# Substitutions in a minibinder against a Bacteroidota Crp/Fnr regulator

The target is a Crp/Fnr family transcriptional regulator from Bacteroidota.

Target sequence: MTTQLLSKIKEIIELTENEESQISKYWKHKTIHKNEFLLRNGDVCKYDSYILEGSFKAFRLNPETGKEEIIFLAIEDWWASDLESFSNQTASYFNIEALENSKVLQISKISFDLMLDEIPKMEKFFRIILQNYLSTIQKRLLSYNSTNSEQRYLDFVKKYSKLNERMPQYLIASFLGITPEFLSALKKKVIKS

Starting binder sequence: SEEEEDRLIERLVREVVRSDNPKESIRESLEELFSRTSDVEVLIRFVLALIENMKSSKDYFFAISLFFKFLPKFLDDSGVVFFREF

Computed backbone of the complex, before any changes:
């Protein structure tokens, strides 16, 4: 069932009923259980995954400390892949793990290329969402250079309220560049105001 | 300086757009940027400019994929977490 993904695509491009049917053939449902890996470091990322339900963390292990260094977080209506590995079919340098029981729509690289050949307007959809994502990263990096942790927290809560409610605090703290203890103090301060 | 960065980005984008081998030109450009700056915002500006100037070509997908390969090298190892809206 591709209704959720088609709705997102139609926010950006127009599709005929035939094109919707053609697109739907390329995507397959997959269930990923909590703590299962969608992608392991060193493997080729054969699939791009659109998240229907659940959430994922992408990370690499620090070779000196063994600690997880988070690359990205993703929830429903977002994507989970190693884009470089998927696009070029080369070995990935990070892992993608489900944080909870999840459901995704997957497309293989082979099917992705066939879909773009059959329905060329889909290239516009992916170009626009990539541009939007790069702009979001740019804005985040400019904000991150601020030394005002309280302002970063307030901006995060305003923009990402669903994520704030859902993600483990240590991941939110990592996103904000602060300790979990300091994040807890900021939350108490903001709630009391 | 920001002015020097803008001139560099403009030159590199022109070189890629005019290149007979866009993928190699993109790789060389990112390597040059990496050698001159540790500021990821500069790299993002370059990639966004490529996308705008290469709309009619799939070569900007290569730029995006290569950007994500370099991205961890530019970020502090201790804490940059991205939200994967794409």
């Amino acid at each position: 069932m591709t209704t959720q993904l088609l709705s997102k695509i139609k926010e950006i491009i127009e599709l005929t009923e035939n094109e919707e049917s053609q697109i739907s053939k390329y995507w397959k449902h997959k269930t990923i259980h909590k703590n299962e890996f969608l992608l392991r470091n060193g493997d080729v990322c054969k699939y791009d995954s659109y998240i229907l339900e659940g959430s994922f963390k992408a990370f690499r292990l620090n070779p000196e400390t063994g600690k997880e260094e988070i690359i990205f977080l993703a929830i429903e209506d977002w994507w989970a892949s190693d884009l470089e590995s998927f696009s070029n079919q080369t070995a990935s340098y990070f892992n993608i793990e489900a944080l909870e029981n999840s459901k995704v729509l997957q497309i293989s690289k082979i099917s992705f290329d066939l879909m773009l050949d059959e329905i060329p307007k889909m290239e516009k959809f992916f170009r626009i969402i990539l541009q939007n994502y790069l702009s979001t990263i740019q804005k985040r990096l400019l904000s991150y250079n601020s030394t005002n942790s309280e302002q970063r927290y307030l901006d995060f809560v305003k923009k990402y309220s669903k994520l704030n409610e859902r993600m483990p605090q240590y991941l939110i703290a990592s996103f904000l560049g602060i300790t979990p203890e300091f994040l807890s103090a900021l939350k108490k301060k903001v709630i009391k105001s | 300086s920001e002015e020097e960065e803008d001139r560099l980005i403009e030159r590199l984008v022109r070189e890629v757009v005019r290149s007979d081998n866009p993928k190699e030109s993109i790789r060389e450009s990112l390597e040059e940027l990496f050698s001159r700056t540790s500021d990821v915002e500069v790299l993002i500006r370059f990639v966004l400019a490529l996308i705008e100037n290469m709309k009619s070509s799939k070569d900007y997908f290569f730029a995006i994929s290569l950007f994500f390969k370099f991205l961890p090298k530019f970020l502090d190892d201790s804490g940059v977490v991205f939200f994967r809206e794409f």

All structures and binding effects described here are predicted by computation, and none is measured.

## Helix 4 and the C-terminal loop

The first candidate carries P72R in binder helix 4 and is predicted to boost binding. The proline has no lasting partner, whereas the arginine lies against target Y93, which also gains a hydrogen bond from binder D76. Proline lacks the backbone hydrogen that sustains a helix, so the benefit may reflect a more regular helix as well as a longer reach. This design becomes the incumbent, on which further substitutions are made.

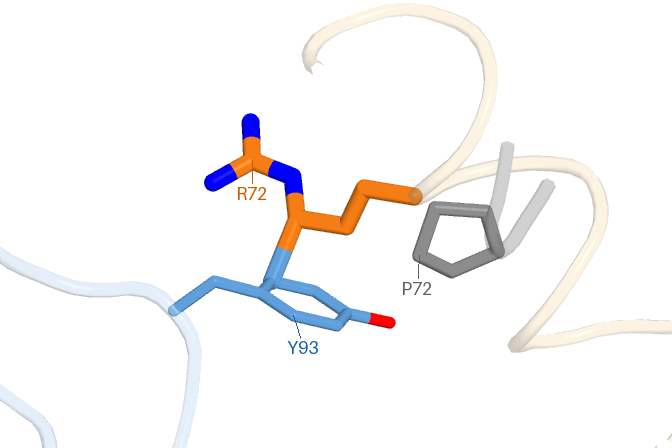
P72R beside target Y93, with the old side chain in gray, the new one in orange and the target in blue. In every panel, a dashed line is a polar contact in that particular model; the description keeps to bonds found in a majority of the models.

With F68Y in helix 4, and F82Y and E85D in the C-terminal loop, predicted affinity falls. Binder Y68 adds a hydrogen bond to target Y133, but position 82 loses its backbone bonds to target I71 and L73, and the shorter D85 no longer reaches target W78 or Y160. The loss of backbone pairing suggests a displaced loop, and the incumbent stays.

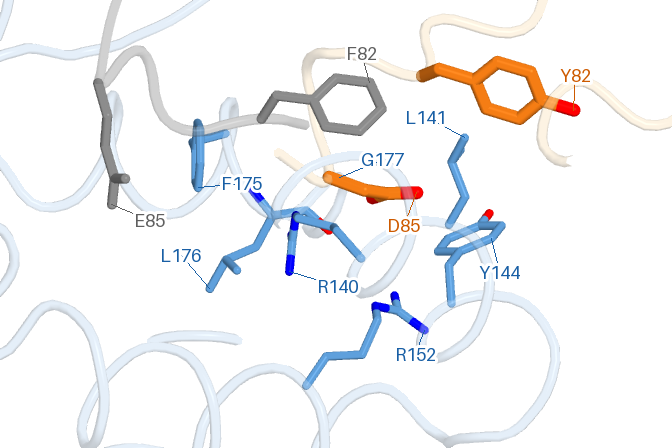
E85D and F82Y near target R140, Y144 and F175, with the old binder superposed on the new pose.

G79A, at the start of the loop, is predicted to be harmful and is set aside. The glycine only grazes target S174, and the alanine has no persistent partner, so contacts explain little. The loop may need a backbone conformation that glycine adopts more easily.

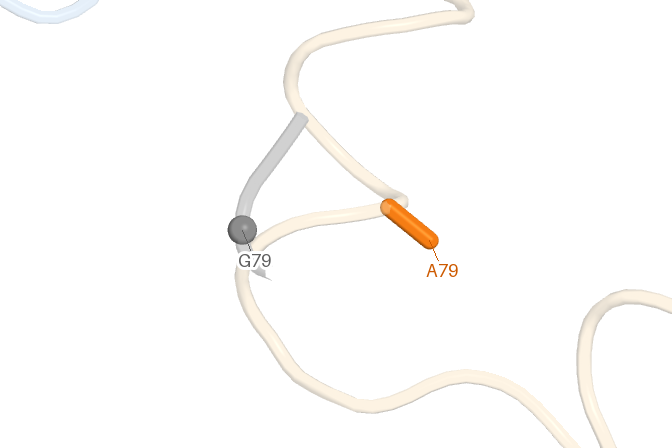
G79A, with the old binder superposed on the new pose and no target residue near enough to draw.

A candidate combining K58S and I64V in helix 4 with V80F and F83G in the loop is more likely to bind, by the model. Binder F80 spreads across target R140, L141 and Y144, where valine reaches only Y144. Binder V64 keeps target L130 but loses L134, and position 58 has no stable partner in either form. F83G gives up extensive packing in a hydrophobic patch that includes target L73, W78, F156 and F175. The new ring at 80 may offset that loss, although the effects cannot be separated. All four substitutions enter the incumbent.

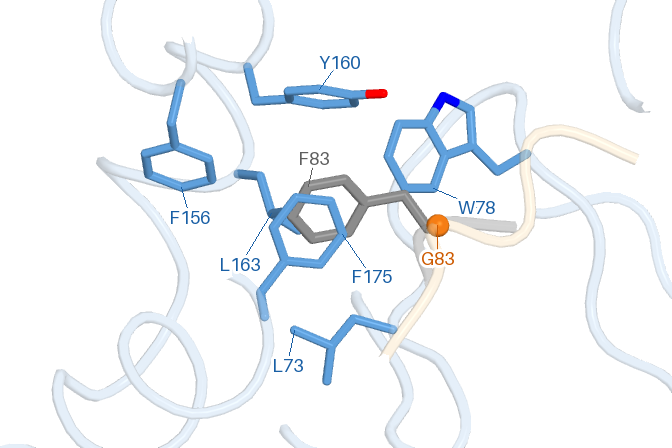
F83G among target L73, W78, F156, Y160, L163 and F175.

## The surface around target R127 and Y133

I51L, in helix 3, leaves predicted affinity about where it is and is not kept. The leucine retains target Q131 and trades R127 for L130, while the backbone hydrogen bonds from binder positions 51 and 54 to target R127 disappear. Either aliphatic shape seems adequate here.

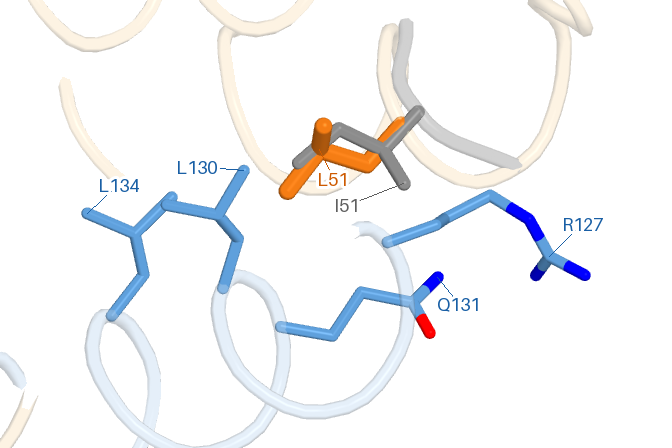
I51L beside target R127, L130, Q131 and L134.

Together, L75I in helix 4 and the loop substitutions F80N and R84Y are predicted to diminish binding. Position 75 is peripheral, but N80 abandons the surface covered by phenylalanine. Binder R84 pairs its backbone with target L73 and W79 and hydrogen-bonds to target S81, whereas tyrosine merely brushes target F72 and L73. Either loss could loosen the loop, and the incumbent is retained.

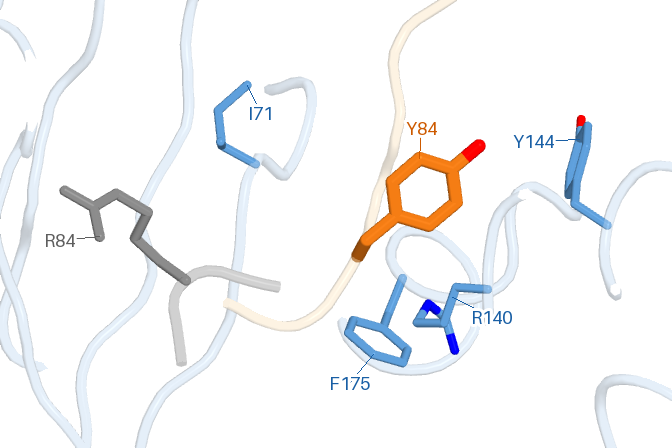
R84Y with target I71, R140, Y144 and F175, the old binder superposed on the new pose.

Predicted affinity rises with Y60Q and F62V, both in helix 4. Binder Q60 stays against target R127 but releases L130, and V62, like the phenylalanine it replaces, makes only glancing contact near target N88. The gains appear elsewhere: binder K23 forms a salt bridge with target E84, binder S57 meets target F112, and the backbone of binder S58 bonds to target S87. Removing the bulky rings may let the helix settle differently. The pair is carried forward.

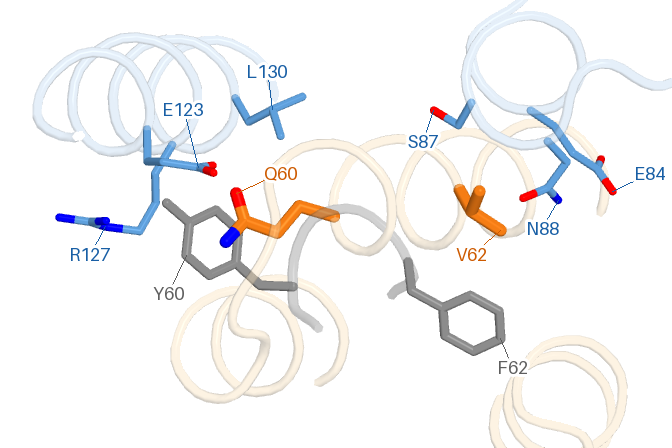
Y60Q and F62V with target E84, S87, N88, E123, R127 and L130.

F68H in helix 4 with E85S in the loop is predicted to be harmless, though without benefit. Binder H68 exchanges packing against target I137 for a hydrogen bond to Y133, while binder S85 keeps target W78 but loses Y160. The new polar contact may balance the losses. The incumbent does not change.

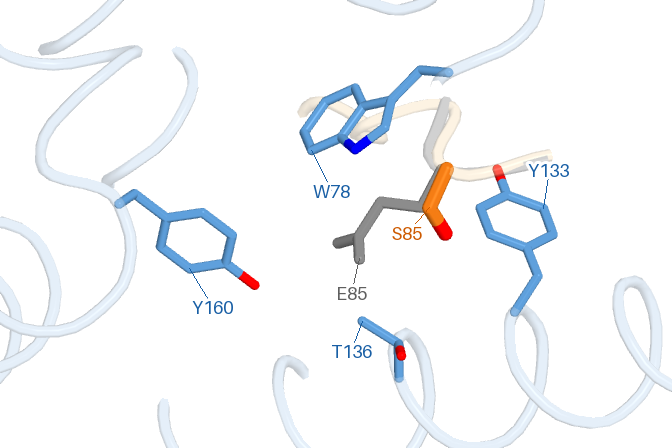
E85S near target W78, Y133, T136 and Y160.

The model rates a candidate with F61A, F68T and R72I in helix 4 and F82M in the loop as less likely to bind. Binder F61 fills a hydrophobic pocket formed by target L83, F86, F112, F126 and L130, of which alanine reaches only L83. Binder T68 loses target I137 and binder M82 loses target L141, while position 72 still meets target I71. The emptied pocket is a plausible cause, although it is not tested alone, and none of the four is kept.

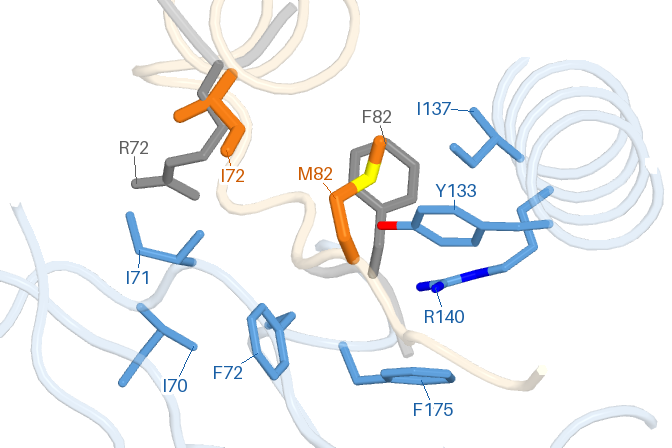
F82M and R72I with target I70, I71, F72, Y133 and I137.

## The polar rim and the loop anchors

K69R, in helix 4, is predicted to be neutral. The arginine keeps the lysine's contact with target Y93 and adds a salt bridge to target E84, while binder F82 loses target L141. The two cations appear interchangeable at this rim, and the incumbent keeps its lysine.

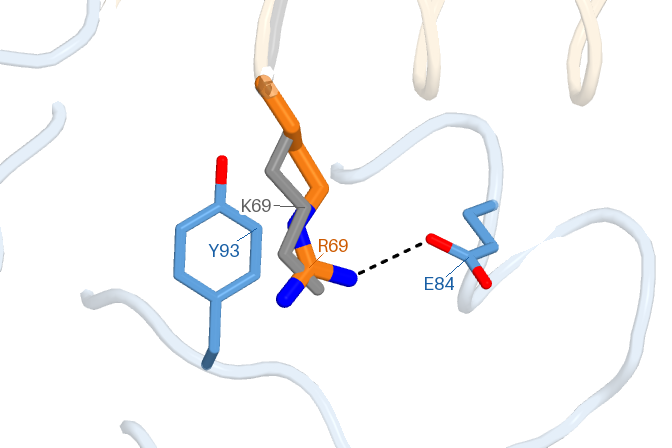
K69R beside target E84 and Y93.

When E41D in helix 3 and F61L in helix 4 accompany G79L and V81A in the loop, predicted affinity falls sharply. Binder D41 hydrogen-bonds to target Q138 but leaves L142, and binder L61 no longer reaches target F126. Although binder L79 gains target L141 and Y144, A81 loses the valine's packing against target I70 and F72, and its backbone partner switches from target S174 to L73. This pattern suggests a loop that has slipped out of register, and the candidate is discarded.

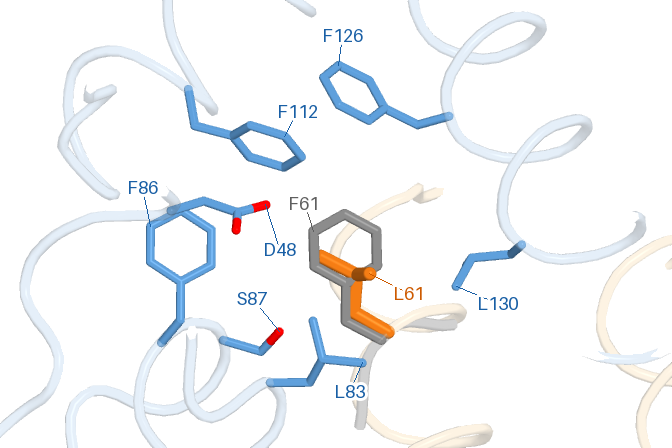
F61L among target L83, F86, F112, F126 and L130.

S58P in helix 4, combined with F80V, R84E and F86S in the loop, is predicted to be very harmful. The model cannot place this binder reliably, so only the incumbent's contacts offer clues. There, binder S58 bonds to target S87 and K109, binder F80 covers target R140 and Y144, and binder F86 nestles among target W79, F126, I129 and Y133. Removing both rings, reversing the charge at 84 and introducing proline probably disturbs several anchors at once. The incumbent stands.

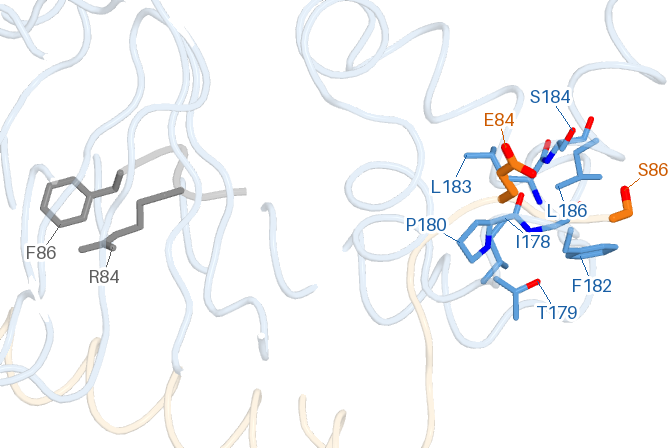
R84E and F86S near target I178, P180, F182 and L183, with the variant superposed on the earlier design's pose.

## The faces of helices 3 and 4

L48Q, in helix 3, makes little difference to predicted binding and is not adopted. Glutamine preserves the contacts with target Q131 and L134 and adds a hydrogen bond to Q131 that involves the backbone. Its methylene groups apparently supply enough of the packing that leucine provides.

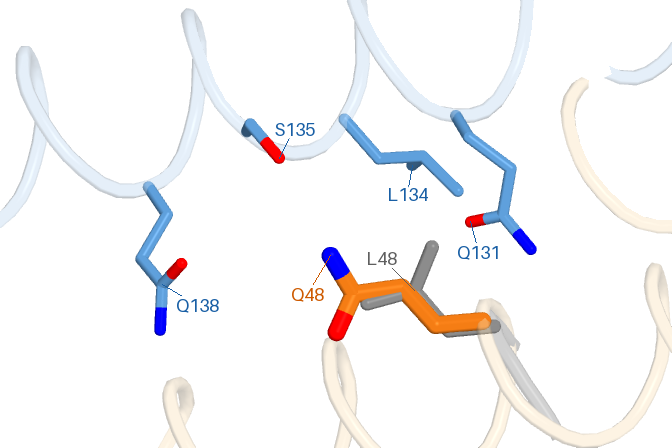
L48Q beside target Q131, L134, S135 and Q138.

A candidate with L48Y in helix 3, V62F and R72Y in helix 4, and R84F in the loop is far less likely to bind, by the model. Binder Y48 keeps the same partners, F62 rests against target N88, and Y72 adds target F94. However, binder F84 loses the arginine's hydrogen bonds to target L73, W79 and S81, and the salt bridge from binder K23 to target E84 disappears. Aromatic bulk seems a poor exchange for these polar contacts, and the set is rejected.

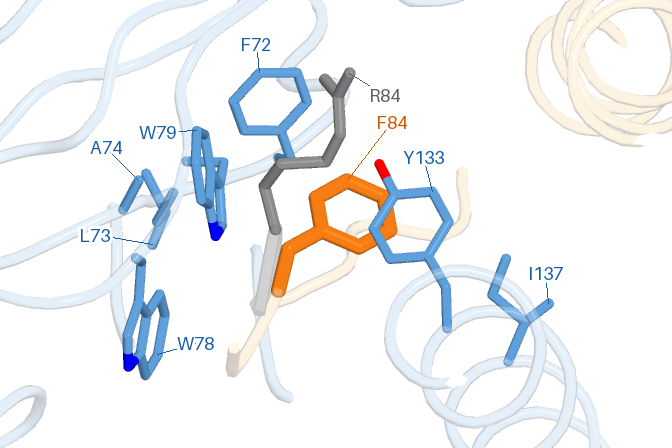
R84F among target F72, L73, W78, W79 and Y133.

Q60S, V62T and R72L, all in helix 4, are predicted to diminish binding greatly. The short S60 loses target R127, T62 remains marginal, and L72 still meets target I71. Farther away, binder S58 and V81 lose their backbone bonds to target S87 and S174, respectively. These modest changes do not fully explain so large an effect. The incumbent is unchanged.

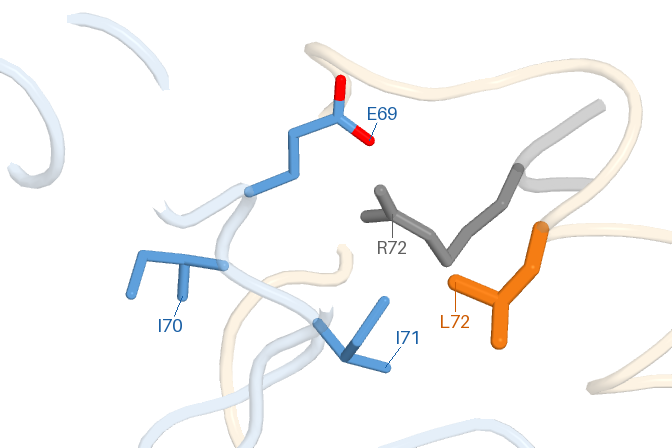
R72L beside target E69, I70 and I71.

The helix 4 pair S57D and R72N is predicted to be harmful. Binder S57 hydrogen-bonds to target E123, whereas aspartate, perhaps repelled by that acid, forms a salt bridge with target R127. Binder N72 leaves target I71 to bond with target D82 and E84. The binder shifts as a whole and its K23 salt bridge is lost, so the new bonds may come at the cost of a poorer overall fit. Neither substitution is retained.

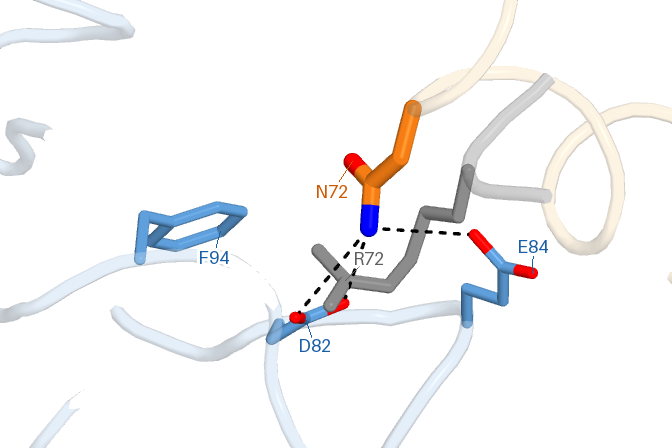
R72N with target D82, E84 and F94, the old binder superposed on the new pose.

With V62M and L66Q, also in helix 4, predicted affinity falls and the incumbent remains. Before and after, both positions only skim the rim formed by target E84, S87 and N88, so their own contacts offer no explanation. The effect may be indirect, since binder V81 and G83 lose backbone bonds to target S174 and Y133, respectively.

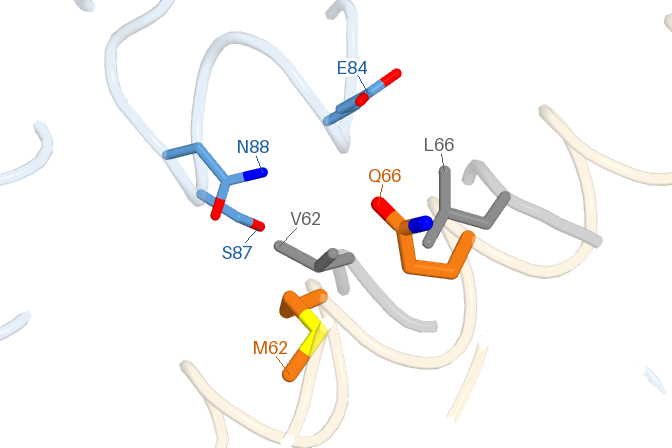
V62M and L66Q near target E84, S87 and N88.

E41L and L48Q in helix 3, together with F68H in helix 4, are predicted to be helpful. Binder L41 adds target L141 to its contacts with Q138 and L142, replacing a charge beside nonpolar side chains. Binder Q48 hydrogen-bonds to target Q131 and S135, and binder H68 moves from target Y133 and I137 to I71. Binder E52 gains a salt bridge to target R127, although binder R84 loses its backbone pairing with target L73. The earlier neutral candidates containing L48Q or F68H make E41L a tempting explanation, but it is never tested alone and the three may cooperate. All three enter the incumbent.

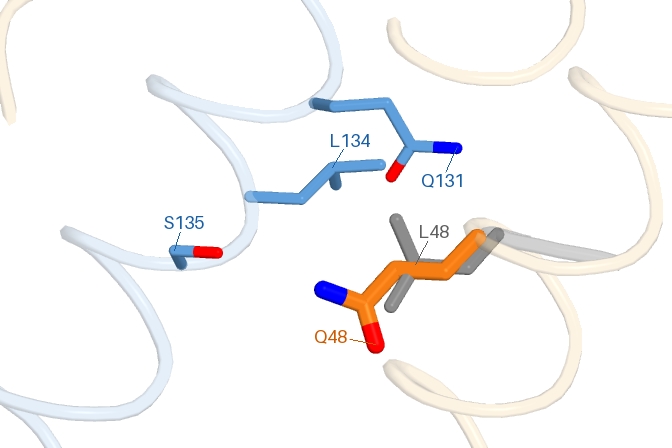
L48Q beside target Q131, L134 and S135.

## The interface as a whole

This incumbent is the best design overall and is far more likely to bind than the starting sequence, by the model, which places its interface with confidence. It carries E41L, L48Q, K58S, Y60Q, F62V, I64V, F68H, P72R, V80F and F83G.

Final binder sequence: SEEEEDRLIERLVREVVRSDNPKESIRESLEELFSRTSDVLVLIRFVQALIENMKSSSDQFVAVSLFHKFLRKFLDDSGFVFGREF

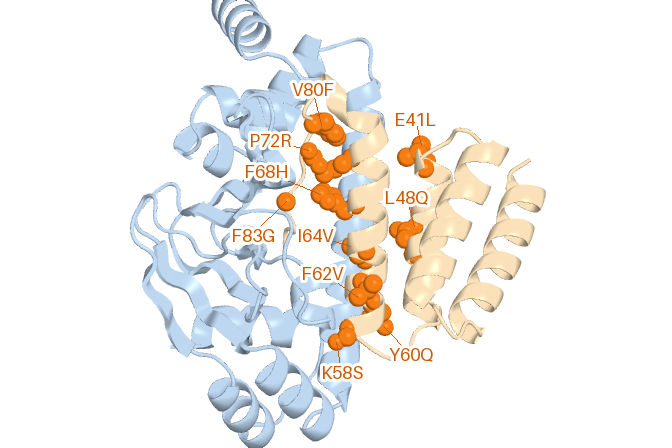
The final complex, with the target in pale blue, the binder in pale orange and the side chains that differ from the start as orange spheres.

The predictions favor a hydrophobic binder face along the target helix that bears L130, L134, I137 and L141. Aliphatic residues at binder positions 41, 44, 47, 51 and 64 supply it together with F67, while a phenylalanine at 61 fills the pocket beside target F112 and F126. Polar residues are accepted alongside this face, including glutamine at 48 and 60 and histidine at 68. At the rim, the favored design has small hydrogen-bonding serines at 57 and 58, cations at 23 and 69 facing target E84, and arginine at 72, the only substitution predicted to help on its own.

In the binder's loop, the predictions favor glycine at 79, phenylalanines at 80, 82 and 86, valine at 81 and arginine at 84, with the backbone paired to target L73, W79 and S174. The ring at 83 appears dispensable in this setting. They argue against proline at 72 and a side chain at 79 and, on the weaker evidence of combined substitutions, against shrinking binder F61 or F80, placing an acid at 57, or replacing binder R72 or R84. An added local contact is seldom predicted to pay when the loop's backbone hydrogen bonds are broadly disrupted in exchange.